Engineer: The target is a Rieske domain-containing protein from Bacteroidota.

Target sequence: MSRYEFLKSLGLGGAALMVLLTSCRQEEVVKPEGPVDFELDMESPDNAVLRMKGGYVVANGVVVARTFHGLLVAATRTCSHQKNNTVVFQDNEFYCPVHGARFDNKGVGLNDYGKKGLRVYKIMPLPDNKIRVFS

Starting binder sequence: SAELFERLISLIPEIRDIIEEAIRNPSAFSIAEIYFRIGQLIYNRIVDIREENEDEEEPSEEFLLYSEIFEEYQEYKDEQLARLQ

Backbone model:
């Protein structure tokens, strides 16, 4: 599918041009349990798993994952009831193995163990193949 | 679908900005990247809506509306990207 046909499918016509952006720096997050604002470099080998659907990493107390739809999502590693830092991404869900709590990609509980929900964070793409994870 | 994107832009005007940037700079973003950026904007709005209502026991009507259109968007995007193969 051409770019022209993509733009037409959205109800748009016309075109403009290219930019290659550089210069984004990863900032350290001082407190993993407070407000969240940090960057991940998607070209780092440590984050290569995020290219795969179902892949996840843990950074600064946050589980960052690629969903089966290809979206990047982020949730606290801390389970809402017991403060365990055990949340993982499994089978397109956030999951706490301590008591079996299941949460969807928006942090909404999928069973009784998860009914209080799970804190989730925003993700914004940045230049130079980085992402910002923030509250 | 033009109807879907009219609804999306009505709810989240920043989506128009992504589309207009893609028009101005055709080589800056792949089609997949455009869909990804739009998806992240919708999701981020849902996160904000949840945070605004974090003390409530029931999902708000706004949360349900945005969650529904987000599901429609993801299905549409997946169908379009699959046709690129």
């Amino acid at each position: 599918m051409s770019r022209y046909e993509f733009l037409k499918s959205l109800g748009l016509g016309g075109a403009a041009l290219m930019v290659l952006l550089t210069s984004c720096r990863q900032e350290e997050v001082v407190k993993p349990e407070g407000p969240v604002d940090f960057e991940l470099d998607m070209e780092s080998p440590d984050n290569a798993v995020l290219r795969m659907k179902g892949g996840y990493v843990v950074a600064n107390g946050v589980v960052v994952a690629r969903t089966f739809h290809g979206l990047l999502v982020a949730a606290t590693r801390t389970c809402s009831h017991q403060k365990n830092n055990t949340v993982v991404f499994q089978d397109n869900e956030f999951y706490c193995p301590v008591h079996g709590a299941r949460f969807d990609n928006k942090g909404v509980g999928l069973n009784d163990y998860g009914k209080k929900g799970l804190r989730v964070y925003k993700i914004m793409p940045l230049p130079d193949n980085k992402i910002r994870v923030f509250s | 679908s033009a109807e879907l994107f009219e609804r999306l832009i009505s709810l989240i005007p920043e989506i128009r900005d992504i589309i207009e940037e893609a028009i101005r700079n055709p080589s800056a973003f792949s089609i997949a990247e455009i869909y990804f950026r739009i998806g992240q904007l919708i999701y981020n709005r849902i996160v904000d809506i949840r945070e605004e209502n974090e003390d409530e026991e029931e999902p708000s009507e706004e949360f349900l509306l945005y969650s529904e259109i987000f599901e429609e968007y993801q299905e549409y995007k997946d169908e379009q990207l699959a046709r690129l193969q």

All structures and binding changes here are computed predictions, not lab measurements.

The first trial is Q74L, on binder helix 4, where glutamine rests against target His69. Is it predicted to mature affinity?

Analyst: No, predicted affinity erodes sharply, and no reliable pose emerges. The spot beside His69 may need a polar side chain. The starting design remains the template.

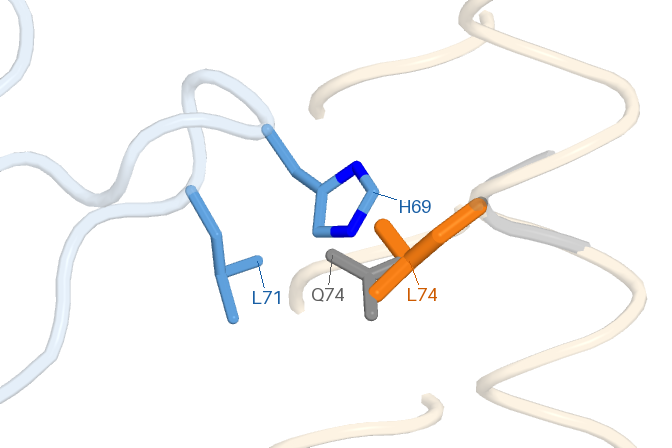
Q74L near target His69 and Leu71, with the old side chain gray, the new one orange and target residues blue. These views use one predicted model apiece and draw its polar contacts as dashes; the text follows the consensus of the predictions, so the two can differ.

Engineer: Next come A22G, Y35I, F36L and Q40E. Ala22 grazes target Arg3. On helix 3, Tyr35 contacts target Phe6, Phe36 meets Leu72 and Pro125, and Gln40 hydrogen-bonds to the Leu72 and Ile123 backbone. Is modelled binding less or more avid?

Analyst: Far less avid, with no dependable pose. Losing aromatic bulk or glutamine's hydrogen-bond donor could be responsible, but no mutation is isolated.

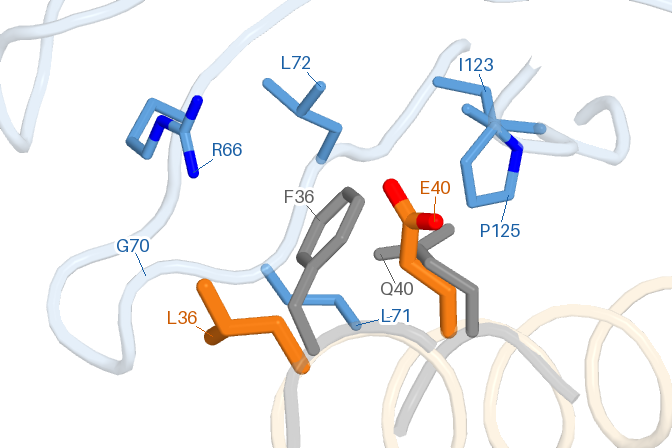
Q40E and F36L near target Leu71, Leu72, Ile123 and Pro125.

Engineer: With S27H and E33Y, loop residue Ser27 has no lasting contact and Glu33 only brushes target Pro125. Should we expect weaker or stronger binding?

Analyst: Weaker, most likely. The contacts stay much the same, so they don't explain it.

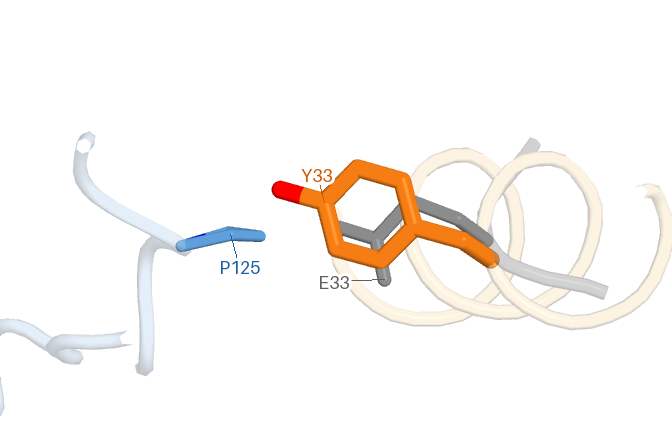
E33Y beside target Pro125.

Engineer: S27D and A28V change loop residues with no stable hold on the target. Do they mature predicted affinity?

Analyst: No, they erode it. Neither gains a contact, while binder Val47 and Asp48 lose packing against target Tyr121 and Lys122, respectively. The loop may influence how helix 3 sits.

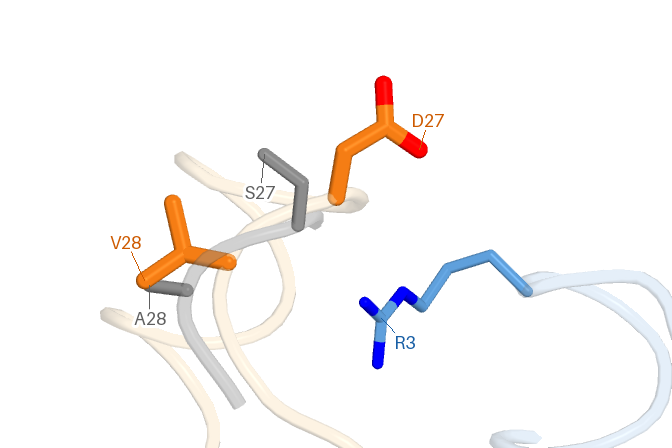
A28V and S27D near target Arg3.

Engineer: Consider F5W, Y35D, N44E and Y76M. Phe5 touches target Leu10, Tyr35 touches Phe6, and Tyr76 skims Ser9. Asn44 lies against target Lys122 and hydrogen-bonds to the Ile123 backbone. Less or more avid in the prediction?

Analyst: Much less avid, and the binder's placement is uncertain. The new acids may suit their partners poorly, though the four effects are entangled.

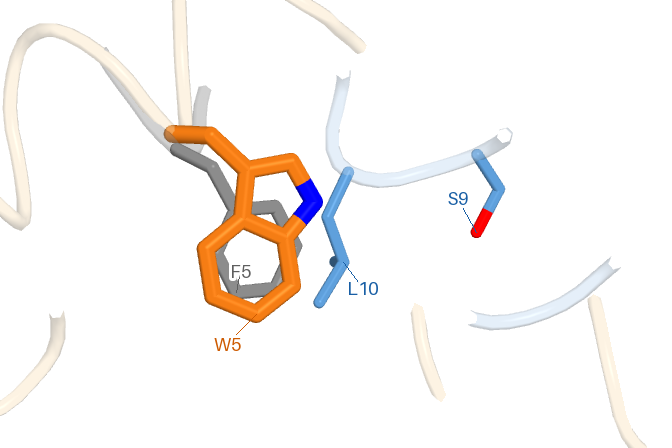
F5W near target Ser9 and Leu10.

Engineer: What about N44E alone, at that contact with target Lys122 and Ile123? Is computed binding weaker or stronger?

Analyst: Much weaker, again without a trustworthy pose, so this mutation could account for the previous result. An amide can donate a hydrogen bond to a backbone carbonyl and a carboxylate cannot, which probably outweighs any attraction to the lysine.

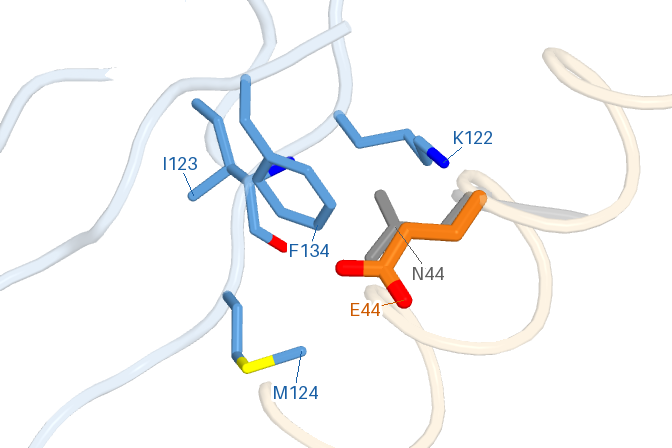
N44E near target Lys122, Ile123, Met124 and Phe134.

Engineer: Now I31L and Y43F. Ile31 contacts target Phe6. Tyr43, on helix 3, meets target Leu71, Val73 and Lys106 and hydrogen-bonds to the Asn105 backbone. Is the pair predicted to mature affinity?

Analyst: No, it erodes badly, leaving no credible pose. Phenylalanine lacks the hydrogen-bonding hydroxyl, but leucine's different branching could also matter.

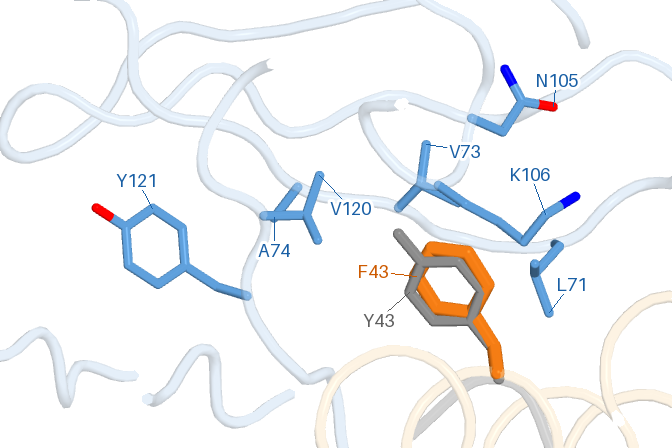
Y43F near target Leu71, Val73, Asn105 and Lys106.

Engineer: P26Q replaces a loop proline that leans on target Arg3 and bonds to it through the backbone. Is the modelled variant less or more avid?

Analyst: More avid. The backbone hydrogen bond survives and the packing goes, so added contact is not the explanation. Perhaps the loop settles better without proline's rigid ring. P26Q enters the template.

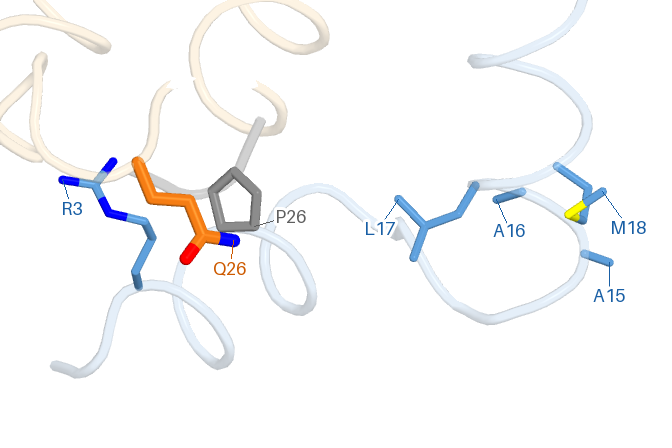
P26Q near target Arg3 and Ala15 through Met18.

Engineer: For I23R and G39K, Ile23 on helix 2 contacts target Leu7, and Gly39 hardly reaches target Leu71. Is predicted binding weaker or stronger?

Analyst: Weaker. Lys39 reaches Leu71, but Arg23 finds no regular partner. The binder shifts, Phe36 trades target Pro125 for Gly70, and Gln40 loses its bond to target Ile123. That disturbance may be the cost.

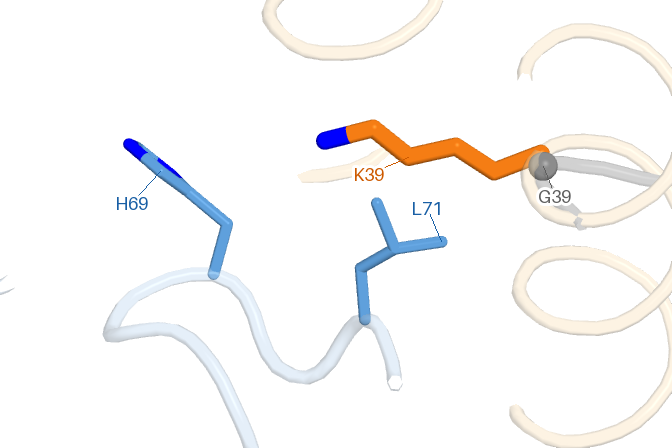
G39K near target His69 and Leu71.

Engineer: On helix 4, take F63Y and D78G. Phe63 sits against target Lys106 and Val108, and Asp78 hydrogen-bonds to target His69. Do they mature computed affinity?

Analyst: No, it drops steeply. Tyr63 only grazes its partners, Gly78 makes no lasting contact, and Gln40 loses packing on target Leu72. A new salt bridge from binder Glu71 to target Lys106 apparently cannot compensate.

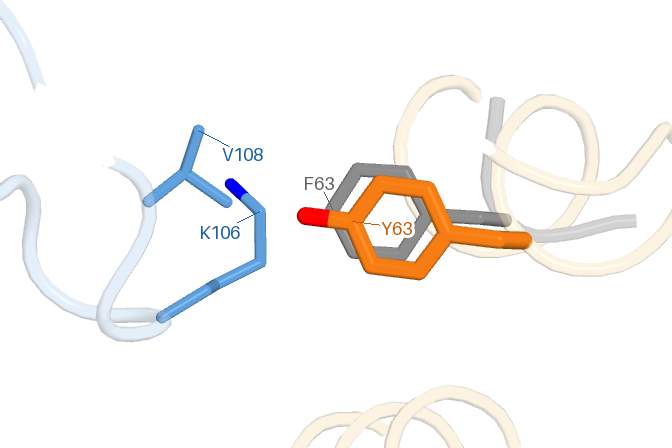
F63Y beside target Lys106 and Val108.

Engineer: Another trial pairs I23R with F70L. Ile23 touches target Leu7, and Phe70, on helix 4, touches target Leu71. Less or more avid, as predicted?

Analyst: More avid. Arg23 has no consistent contact and Leu70 scarcely meets Leu71, but the pose shifts and binder Ser67 reaches target Lys106. The smaller side chain may let helix 4 sit better. Both mutations join the template.

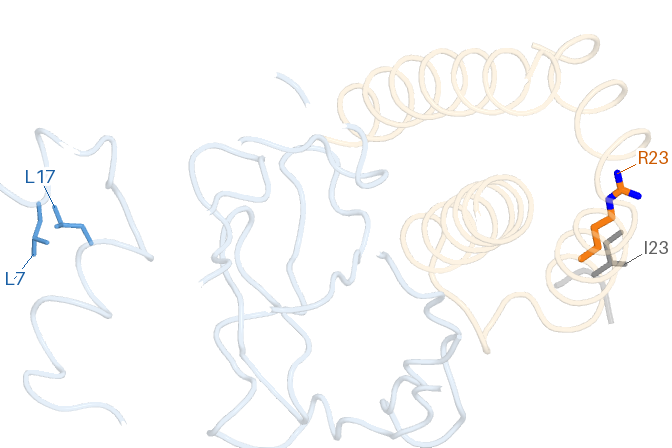
I23R near target Leu7 and Leu17.

Engineer: F36I, R37A, N44Q and E51Y all lie on helix 3. Phe36 contacts target Leu72 and Pro125, Arg37 also meets Pro125, Asn44 holds Lys122 and Ile123, and Glu51 forms a salt bridge with Arg119. Is expected binding weaker or stronger?

Analyst: Weaker, most likely. In a shifted pose, Gln44 keeps asparagine's contacts, and Tyr51 hydrogen-bonds to the backbone of target Leu118 and Val120. However, Ile36 and Ala37 lose touch with the target, and uncovering Pro125 may outweigh the gains.

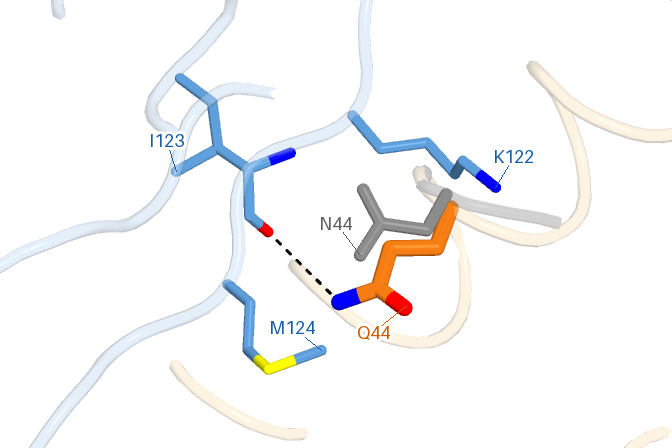
N44Q near target Lys122, Ile123 and Met124.

Engineer: L70F restores the ring where leucine just brushes target Leu71. Is it predicted to mature affinity?

Analyst: No, it erodes greatly, although Phe70 regains Leu71 and binder Arg50 adds a hydrogen bond to the target's Gly107 backbone. Leu70 therefore matters, at least alongside Arg23, for reasons the contacts don't reveal.

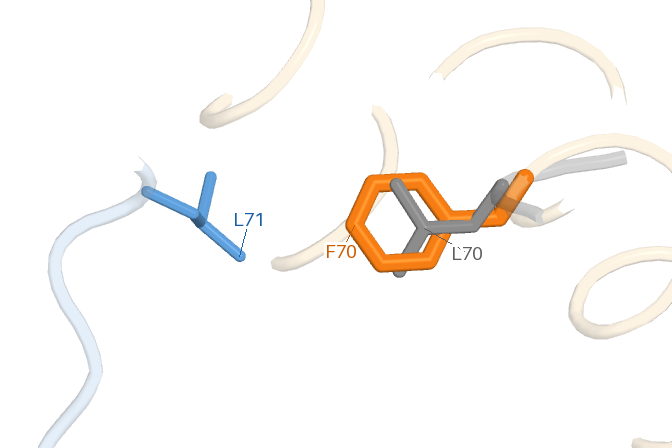
L70F beside target Leu71.

Engineer: Q74E puts an acid where glutamine rests on target His69. Is modelled binding less or more avid?

Analyst: About equally avid. Glu74 keeps that contact, and the pose shifts so that binder Tyr43 packs against target Asn105. Given the leucine result, polarity seems to count more than charge here. The template keeps Gln74.

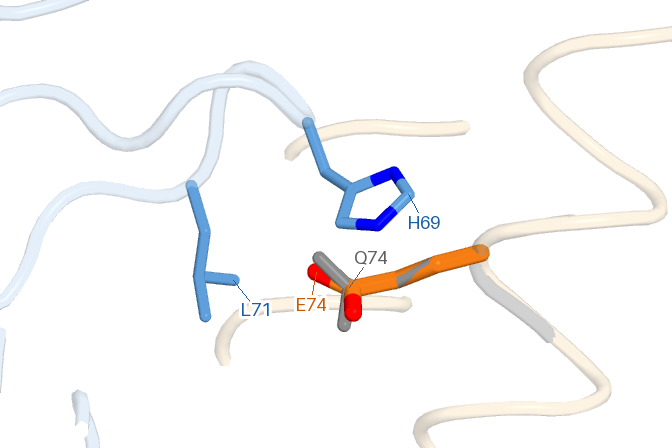
Q74E near target His69 and Leu71.

Engineer: Take F36L with Y43F. Phe36 covers target Leu72 and Pro125, while Tyr43 meets Leu71, Val73, Lys106 and the Asn105 backbone. Weaker or stronger in the prediction?

Analyst: Far weaker, with no convincing pose. Both mutations appeared in earlier steep losses, but never alone, so the missing ring, the missing hydroxyl or both could be responsible.

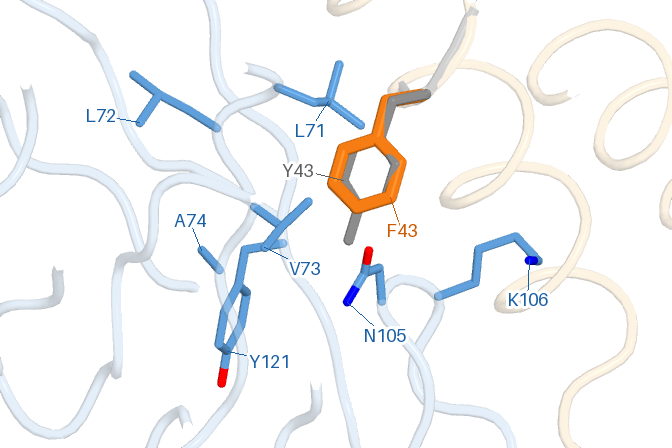
Y43F near target Leu71, Val73, Asn105 and Lys106.

Engineer: Now I18V, R37M, Y43I and Q74E. Ile18, on helix 2, has no persistent contact. Arg37 touches target Pro125, Tyr43 has those same partners around Leu71, and Gln74 meets His69. Does the set mature predicted affinity?

Analyst: Yes, it does, and all four carry forward. The binder shifts, with Val18 against target Phe6 and Leu10, Met37 against Leu10, and binder Glu21, Ala28 and Phe29 gaining contacts with target Phe6 or Arg3. Glu74 stays on His69. Ile43 keeps only Leu71, so tyrosine's hydrogen bond is dispensable here. Better burial of the target's hydrophobic N-terminal helix may offset losses such as the Glu51 salt bridge, but no single mutation can take the credit.

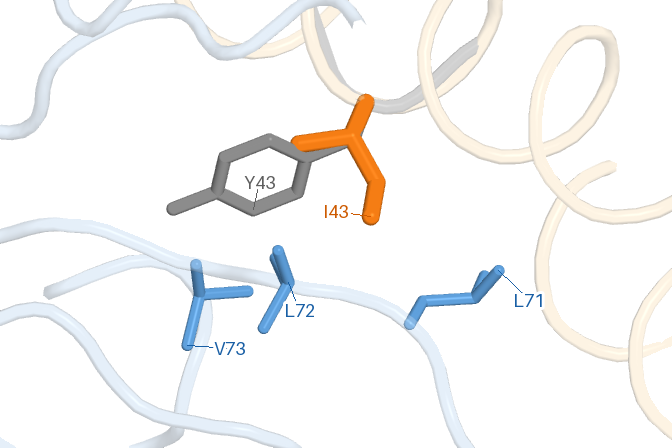
Y43I near target Leu71, Leu72 and Val73.

Engineer: Which design is best overall?

Analyst: This last one, which carries I18V, I23R, P26Q, R37M, Y43I, F70L and Q74E. It is predicted to bind far better than the start, with a confident interface.

Final binder sequence: SAELFERLISLIPEIRDVIEEARRNQSAFSIAEIYFMIGQLIINRIVDIREENEDEEEPSEEFLLYSEILEEYEEYKDEQLARLQ

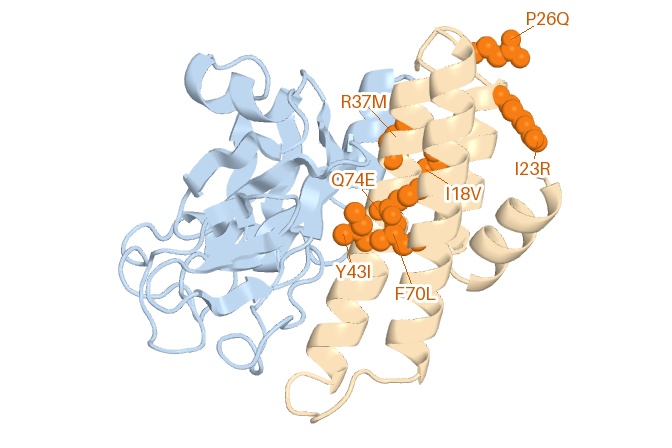
The final complex, with the target pale blue, the binder pale orange and the side chains that differ from the start as orange spheres.

Engineer: What does this target want from a binder?

Analyst: The predictions favor binder helix 3 lying along the target's strands, with Phe36 against Leu71, Leu72 and Pro125, and amides at 40 and 44 bonding to the Leu72 and Ile123 backbone. Further along, binder Val47 supplies hydrophobic packing, Asp48 pairs with target Lys122, and Arg50 bonds to the backbone of target Lys106 and Leu118.

On helix 4, they favor Phe63 against target Lys106 and Val108, leucine at 70 alongside Arg23, and polar residues at 74 and 78 facing target His69. Nonpolar side chains at binder positions 18, 29 and 37 cover the target's Phe6, Leu7 and Leu10, and glutamine is preferred to proline at 26.

The clearest things to avoid are glutamate at 44, leucine at 74 and restoring phenylalanine at 70. Shrinking Phe36 and putting phenylalanine at 43 are also suspect, though both appear only in combinations.